# Side-chain requirements of a nanobody against a DUF427 domain-containing protein

A binding site that combines exposed backbone with patches of hydrocarbon poses two chemical problems at once. Buried amide groups need hydrogen-bond partners at the proper distance and angle, while the apolar surface around them needs side chains of complementary shape. The site studied here, on a DUF427 domain-containing protein from Hyphomicrobiales, comprised a β-strand, a proline-rich loop and part of a helix. The binder was a nanobody of 112 residues.

Target sequence: MPEKPVRIPGPDHPITIEANPARVVVTLAGRVIADSRRALTLREASYPPVQYIPRDDVDMSLLETSLHTTYCPYKGQCSYYSIPFGGEGAVNAAWSYEAPYQSVVAIKDHLAFYPDRVDRIAQD

Starting nanobody: EVQLVESGGGLVQAGGSLRLSCVASGISLENIAMAWYRQPPGNERDWVATIIADRTFYADSVKGRFTVSRDNAKNTLYLQMNSLEPEDTATYYCWDNRHYIWGQGTLVTVSS

Predicted structure:
């Protein structure tokens, strides 16, 4: 049976995760989707940094699970959420690795947001 | 220069306890992800536990028996291992996620 590739982060494809003590607030259409002082900043290779927000600091009642999934050989299977009141521009606006691979286990139970599918991801 | 030095390994009977230490120099451990891995004889390294800030994560095989902790004032990572089993026999390494640095390892042998 074919298996999805699994890769371990390293110097050629680093993934680092650090606690972000700043306040991270995600807003859309004047509503607060997430508000956290416990976000994790994930840096992967040359990609822009990503704020992973604990699920407990996200207003999950505003989100809808999506059937869309993707796969990362470093992080595992990725699930998606849409923000219904944001319309088409907020389809699949957030993602989560609900069973992340061991090297990135810290992002379990966290959500991240696409900056272009919400109004603002503010940090203080 | 960043260095990680593990200590606290040794021979222990099944059911016993050990506390491993990993002293870091050249970095602050406070906000970075730190982990314990172990390498059983003749096998690959296996993840054991991770700590970042005040949050901890454990492999299923050690959950409830092992506790990872950090003392930021001493720049030291700990692994408290209770209810040890022969399957826990391995060289234990601490690992620095930010710099991708391993320590030299400390051997734990659990006899039945």
């Amino acid at each position: 049976m074919p298996e999805k590739p699994v890769r371990i982060p390293g110097p050629d494809h680093p993934i680092t995760i650090e606690a972000n003590p700043a306040r991270v607030v995600v807003t859309l259409a004047g509503r607060v989707i997430a508000d956290s002082r416990r976000a994790l900043t994930l840096r992967e290779a040359s990609y822009p940094p990503v704020q992973y927000i604990p699920r407990d600091d996200v207003d999950m009642s505003l989100l809808e699970t999506s059937l869309h999934t993707t796969y990362c050989p470093y992080k595992g299977q990725c699930s998606y959420y849409s923000i219904p009141f944001g319309g088409e521009g907020a389809v699949n606006a957030a993602w989560s690795y609900e069973a992340p691979y061991q090297s990135v286990v810290a992002i379990k139970d966290h959500l991240a947001f696409y900056p272009d599918r919400v109004d603002r991801i503010a940090q203080d | 220069e960043v260095q990680l030095v593990e200590s606290g390994g040794g021979l222990v009977q099944a059911g016993g306890s050990l506390r491993l230490s990993c002293v870091a120099s050249g970095i602050s451990l406070e906000n970075i992800a730190m982990a314990w891995y172990r390498q059983p004889p003749g096998n690959e390294r296996d993840w054991v536990a991770t700590i970042i800030a005040d949050r901890t994560f454990y492999a299923d095989s050690v959950k409830g028996r092992f506790t990872v902790s950090r003392d930021n004032a001493k720049n030291t990572l700990y692994l408290q291992m209770n209810s040890l089993e022969p399957e826990d026999t391995a060289t234990y390494y601490c690992w620095d996620n930010r710099h991708y640095i391993w320590g030299q390892g400390t051997l734990v042998t659990v006899s039945s």

All structures were computed, and every change in binding reflects how a predictive model rated the interface, with nothing measured. Residues were numbered sequentially along each chain, without an antibody numbering scheme. Each candidate was made from the working design, the best up to that point, and compared with it.

## CDR2 and the neighbouring loops

The first candidate combined I32T, N97H and R98Y. In CDR1, I32 had packed against target E18. In CDR3, N97 had hydrogen-bonded to the backbone of target I15 and I17, and R98 had formed a salt bridge with target E18. Predicted affinity was lower, and the nanobody could not be placed reliably. The loss of polar partners for the strand was a plausible cause, although no single replacement could be blamed.

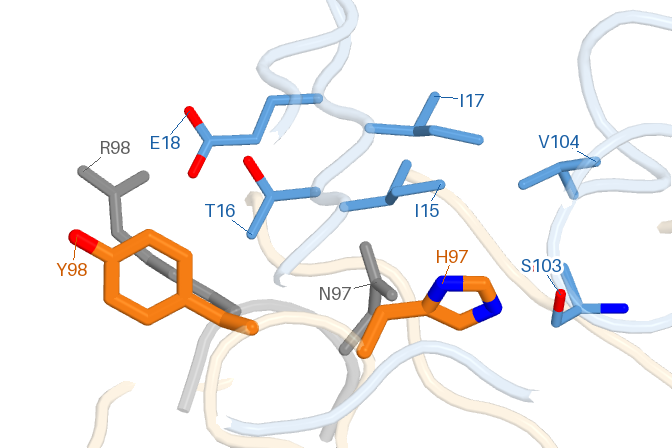
N97H and R98Y near target I15, I17 and E18, with old side chains in gray, new ones in orange and target residues in blue. Here and below, any dashes link polar atoms that lie close in one sampled model; only those that persist from model to model count as bonds in the text.

R55H altered a CDR2 arginine that lay against target L40 and hydrogen-bonded to target H110 and the backbone of target R38, close to that residue's like charge. The calculation disfavored the replacement and left the binding mode uncertain. Histidine may have been too short to reach the same partners.

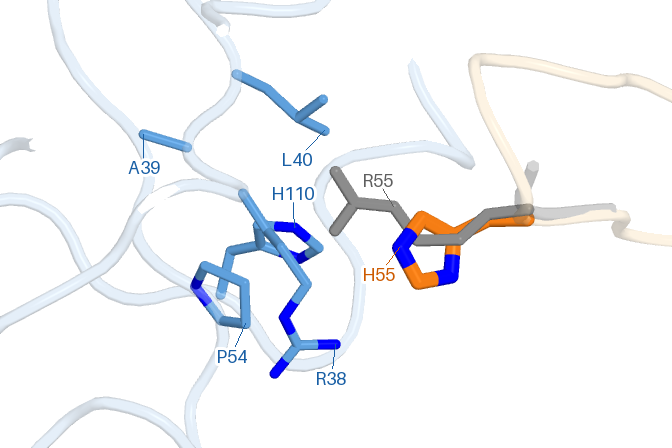
R55H beside target R38, L40 and H110.

R55N put a small, neutral amide in place of the same arginine. The modelled interface deteriorated, again without a dependable pose. Any relief of charge repulsion apparently did not repay the loss of arginine's contacts in this design.

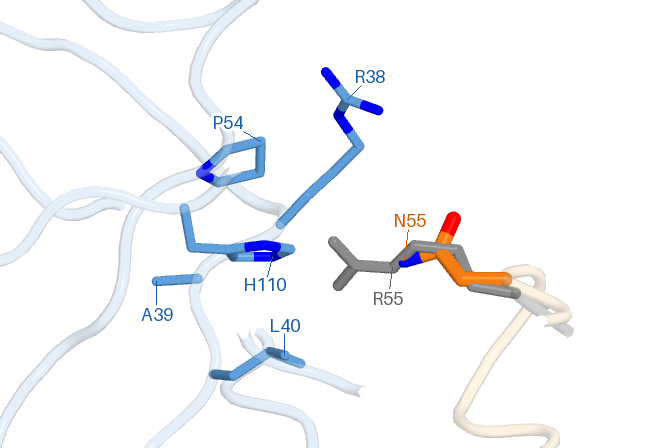
R55N with target R38, L40 and H110.

The next candidate joined I52Y and R55A in CDR2 with R98Y. Binder I52 had rested on target I17, E18 and A19, while the two arginines made the contacts already described. Predicted affinity fell and no clear complex emerged. Crowding by tyrosine at position 52 and the removal of either arginine were all possible explanations.

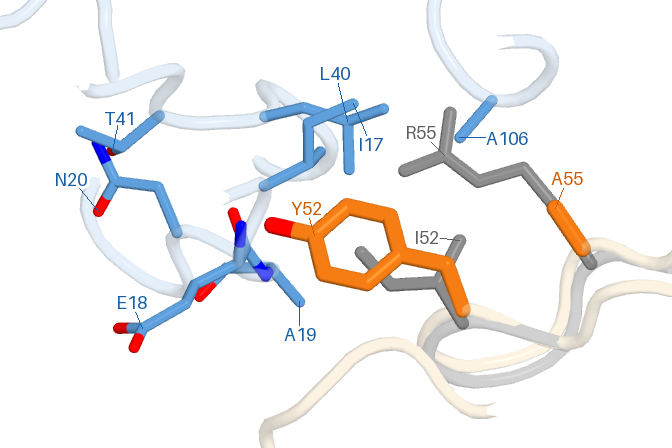
I52Y and R55A, laid onto the earlier design's pose, near target I17, E18, A19 and L40.

N31W, F57V and R98Y were then tried together. N31 in CDR1 had shared a backbone-to-backbone hydrogen bond with target A19, F57 in CDR2 had covered target V105 and A106 on the helix, and R98 had paired with target E18. This combination was disfavored by the calculation, with an unresolved pose. Every candidate containing R98Y had now lost ground, but always alongside other replacements, so the value of the salt bridge remained an inference.

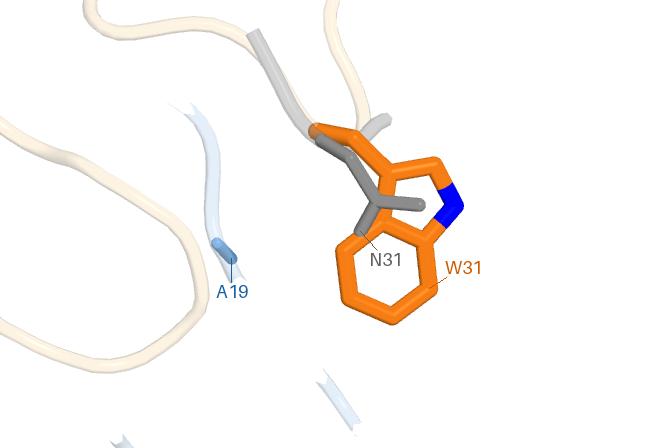
N31W next to target A19.

## CDR1 and the target strand

N31L changed only the residue whose backbone bonded to target A19. Predicted affinity was much higher. Leucine kept that hydrogen bond and also packed against the alanine. A backbone bond does not require a polar side chain, and the apolar one probably helped by burying the hydrocarbon beside it. This candidate became the working design.

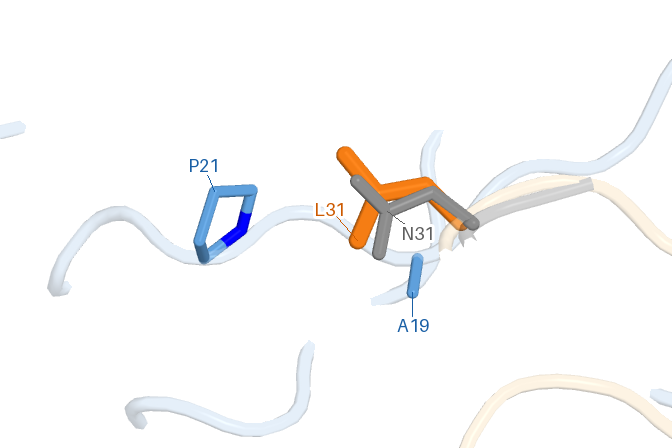
N31L alongside target A19 and P21.

A33G, F57M and Y100P followed. A33 in CDR1 had only grazed target I17, and F57 had lain on the target helix. Y100 in CDR3 had packed against target P9, G10, P14 and I15 and hydrogen-bonded to the backbone of the last. The modelled interface deteriorated sharply, and no trustworthy pose was found. Two aromatic rings had been removed, and glycine and proline could also have disturbed the loop conformations.

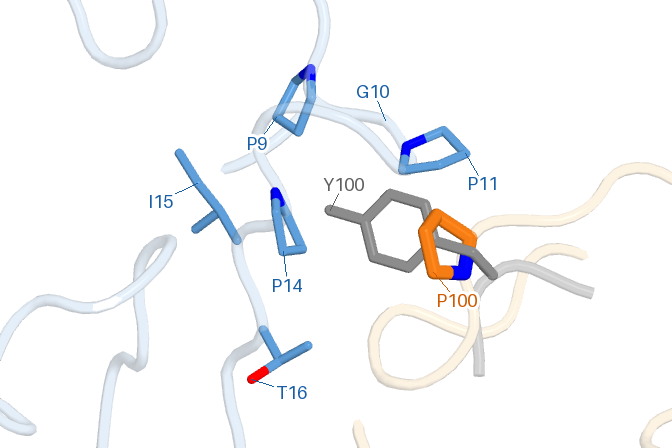
Y100P facing target P9, G10, P14 and I15.

I32L exchanged the isoleucine packed on target E18 for its isomer. The calculation strongly disfavored it. Leucine still touched the glutamate, so the contacts did not explain the loss. Isoleucine's branch at the β-carbon may have helped to hold CDR1 in shape.

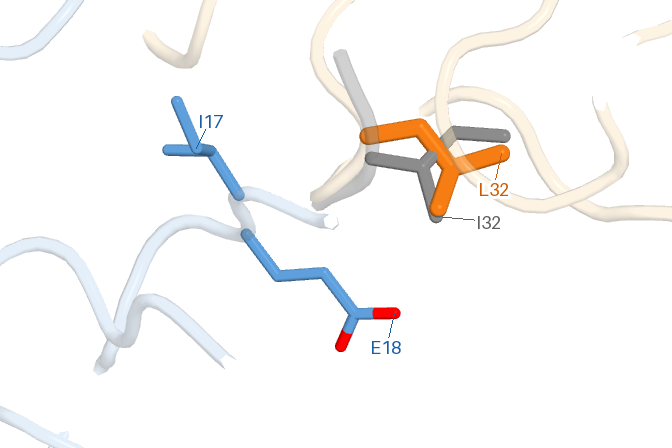
I32L beside target I17 and E18.

Back in CDR2, R55K kept the positive charge of the arginine that contacted target R38, L40 and H110. Predicted affinity was lower. Lysine lost the hydrogen bonds and the packing but remained near the like charge of target R38. As with histidine and asparagine, the result suggested that arginine's particular contacts mattered at this stage.

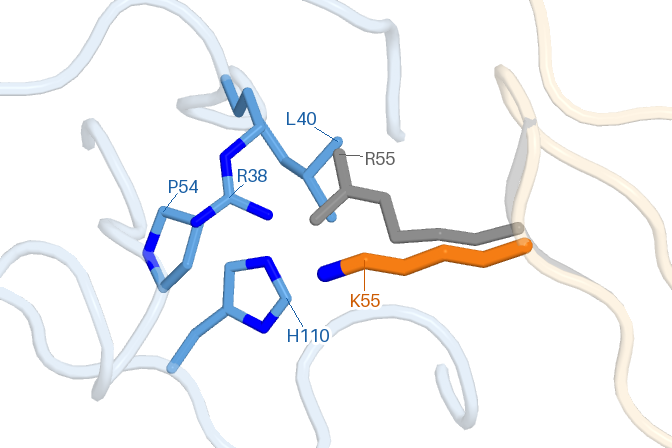
R55K among target R38, L40 and H110.

The next candidate carried L31W, F57M and N97S, altering the residues that met target A19, the helix at target V105 and A106, and the backbone of target I15 and I17, respectively. The modelled interface became far poorer, with no settled placement of the nanobody. Serine may have been too short to replace asparagine's bonds, but the three effects could not be separated.

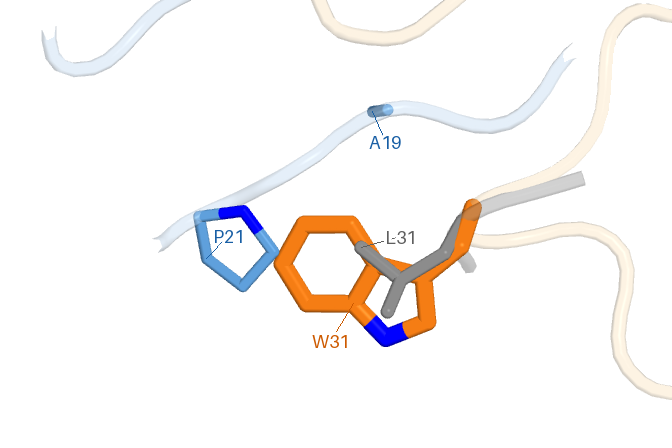
L31W near target A19 and P21.

A33I enlarged the alanine that had made only glancing contact with target I17. Predicted affinity dropped steeply, and the pose was too uncertain to interpret. Bulk branching close to the backbone may have been hard to accommodate here.

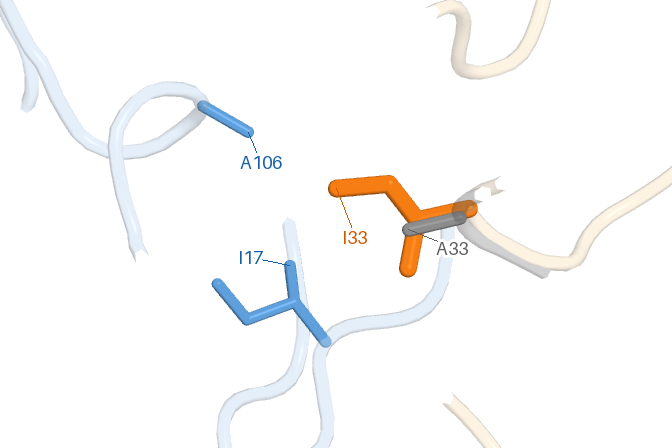
A33I with target I17 and A106.

A33L replaced the same alanine with leucine, and the modelled interface improved greatly. L33 packed against target I17 and formed a backbone-to-backbone hydrogen bond with it. Because leucine branches one carbon farther out than isoleucine, it could plausibly fill the space that alanine left while letting the two backbones approach.

The gain came despite losses elsewhere: binder W47 and T50 no longer packed on target V105, and binder R55 gave up its bond to the backbone of target R38. The working design now carried N31L and A33L.

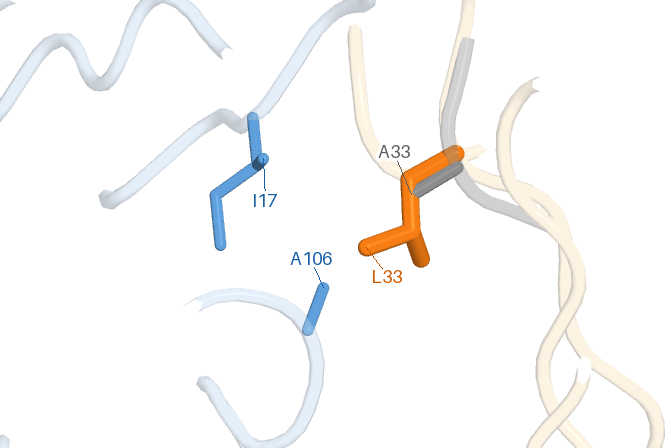
A33L with target I17 and A106.

## CDR2 and the flanks of the site

I52V shortened a residue that by then touched target I17, E18 and L40. Predicted affinity was essentially unchanged, and the working design was retained. Valine kept only the contact with target E18, while binder R55 regained its bond to the backbone of target R38. These changes may have offset each other.

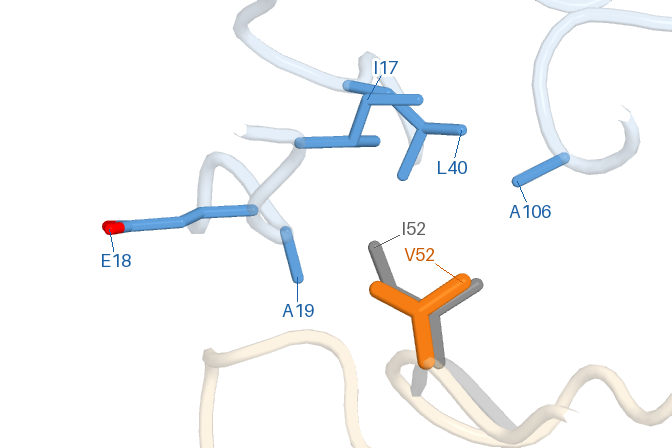
I52V near target I17, E18 and L40.

L31N, F57E and Y100F were combined next. L31 now packed on target P21 as well as A19, F57 covered target V105 and A106, and Y100 spanned the target's proline-rich loop while bonding to the backbone of target I15. The candidate was heavily disfavored by the calculation.

N31 lost target P21, E57 touched only target V105, and F100 lay on target P14 and T16 without the hydrogen bond, consistent with the missing hydroxyl. Binder W47 and T50 regained target V105, and binder R55 again bonded to target R38, but these contacts did not compensate. Reduced apolar packing, a carboxylate against the helix and the lost bond could each have contributed.

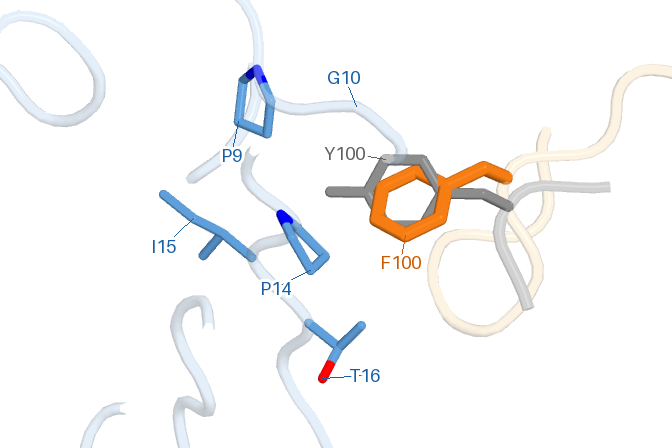
Y100F against target P9, G10, P14, I15 and T16.

R55Y replaced an arginine whose only steady contact in the working design was a hydrogen bond to target H110. The calculation showed no clear preference, and the replacement was not carried forward. Tyrosine packed against the histidine instead. Position 55 may have become more tolerant once A33L was present and arginine had fewer contacts to lose.

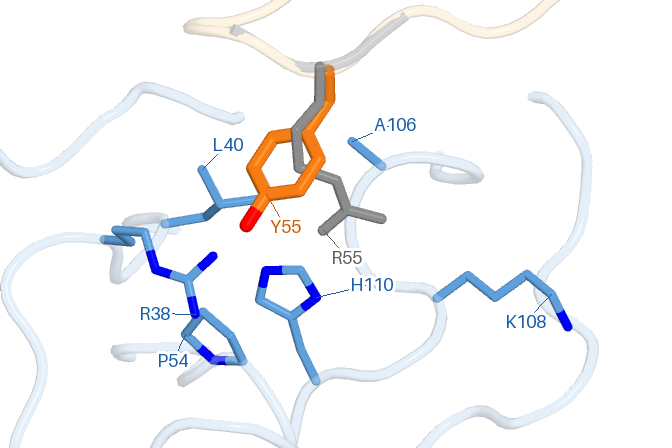
R55Y near target L40 and H110.

The following candidate combined L29I, I52V and R55N. L29 in CDR1 had no persistent target contact, I52 lay on target I17, E18 and L40, and R55 bonded to target H110. Predicted affinity was higher, and all three replacements entered the working design.

V52 packed on target E18 and L40, whereas neither I29 nor N55 steadily touched the target, so the contacts offered no explanation for the gain. I52V alone had been neutral and R55N had been disfavored in the starting design, which suggested that their effects depended on the surrounding sequence. None of the three could be credited individually.

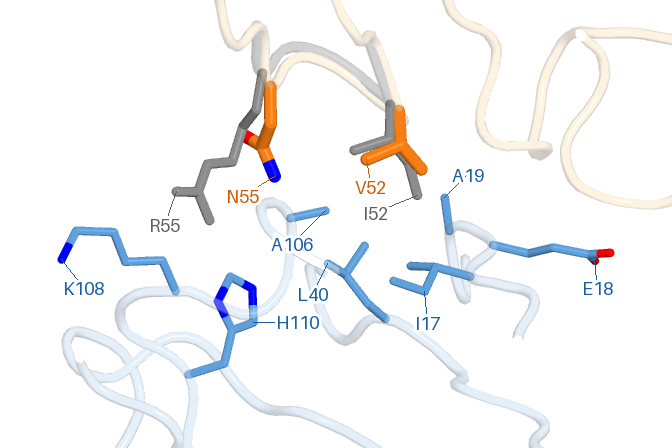
I52V and R55N with target E18, L40 and H110.

## CDR3 and the target backbone

L31K, F57L and N97F were introduced together. L31 had contacted target A19 and P21, F57 had rested on the target helix, and N97 had bonded to the backbone of target I15 and I17 while packing on target T16. The modelled interface deteriorated severely, and no reliable pose was obtained. A charge at an apolar contact, a smaller helix contact and the missing amide were all possible causes.

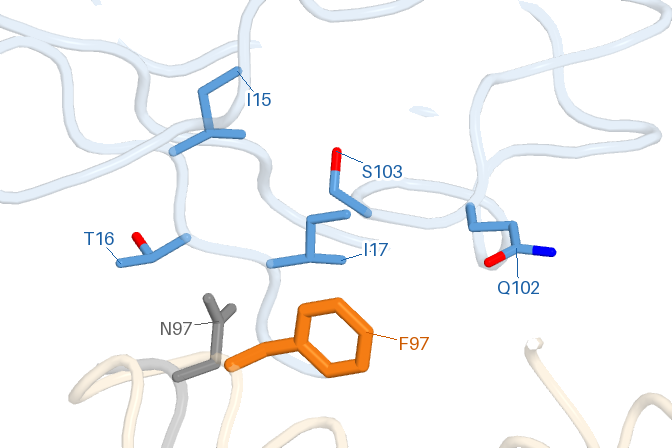
N97F near target I15, T16 and I17.

N97T changed only the asparagine that bonded to the target strand. Predicted affinity was much lower. Threonine merely brushed target I15, T16 and I17, and binder Y100 lost its packing on target I15. Asparagine's amide can donate and accept hydrogen bonds through separate atoms, an arrangement that a shorter side chain with one hydroxyl probably could not reproduce.

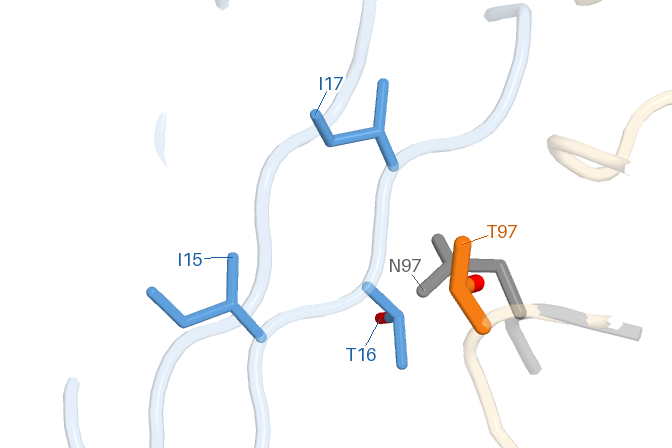
N97T facing target I15, T16 and I17.

N97F, tried alone, put an aromatic ring in place of the same amide. It was disfavored by the calculation, though less strongly than threonine. F97 only skimmed target I15 and T16. Binder R98 gained packing on target T16, binder Y100 exchanged target P9 and P14 for P11, and binder I32 lost target E18. Both single replacements at position 97 removed the bonds to the target backbone, the likeliest shared cause of their losses.

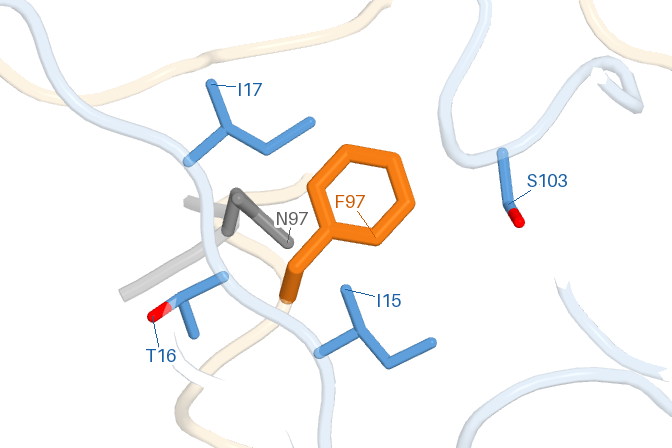
N97F beside target I15, T16 and I17.

## The interface as a whole

The best design overall carried L29I, N31L, A33L, I52V and R55N. Its predicted affinity was much higher than that of the starting nanobody, and its interface was modelled with confidence.

Final nanobody: EVQLVESGGGLVQAGGSLRLSCVASGISIELILMAWYRQPPGNERDWVATIVADNTFYADSVKGRFTVSRDNAKNTLYLQMNSLEPEDTATYYCWDNRHYIWGQGTLVTVSS

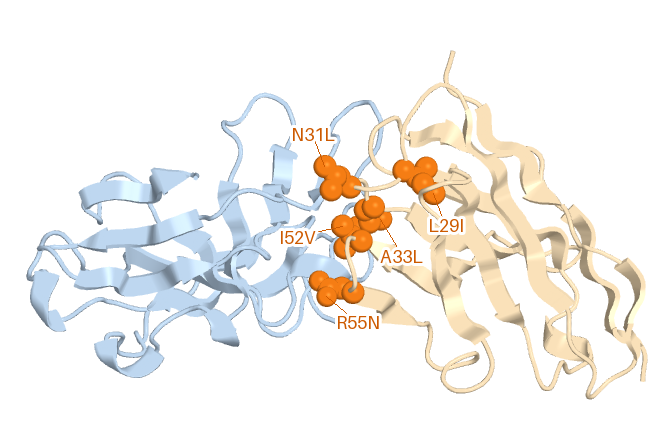
The final complex, with the target in pale blue, the binder in pale orange and the side chains that differ from the start as orange spheres.

The predictions favored a binder that satisfied the backbone of the target strand from I15 to A19 and surrounded those bonds with well-fitted apolar side chains. The clearest support was for leucine at binder positions 31 and 33, packing on target A19, P21 and I17, for isoleucine at 32 against target E18, and for asparagine at 97, bonding to target I15 and I17.

The best design also kept R98 paired with target E18, Y100 on the proline-rich loop, F57 on the helix and framework W47 on target Q102. These assignments were less certain, because W47 was never varied and the others changed only in combinations. Position 52 accepted isoleucine or valine, and position 55 no longer needed arginine in the later designs.

The calculation argued against replacing the amide at 97, against isoleucine at 33 and against leucine at 32. At the two CDR1 positions, it favored a particular branching pattern, and hydrophobicity alone was not enough.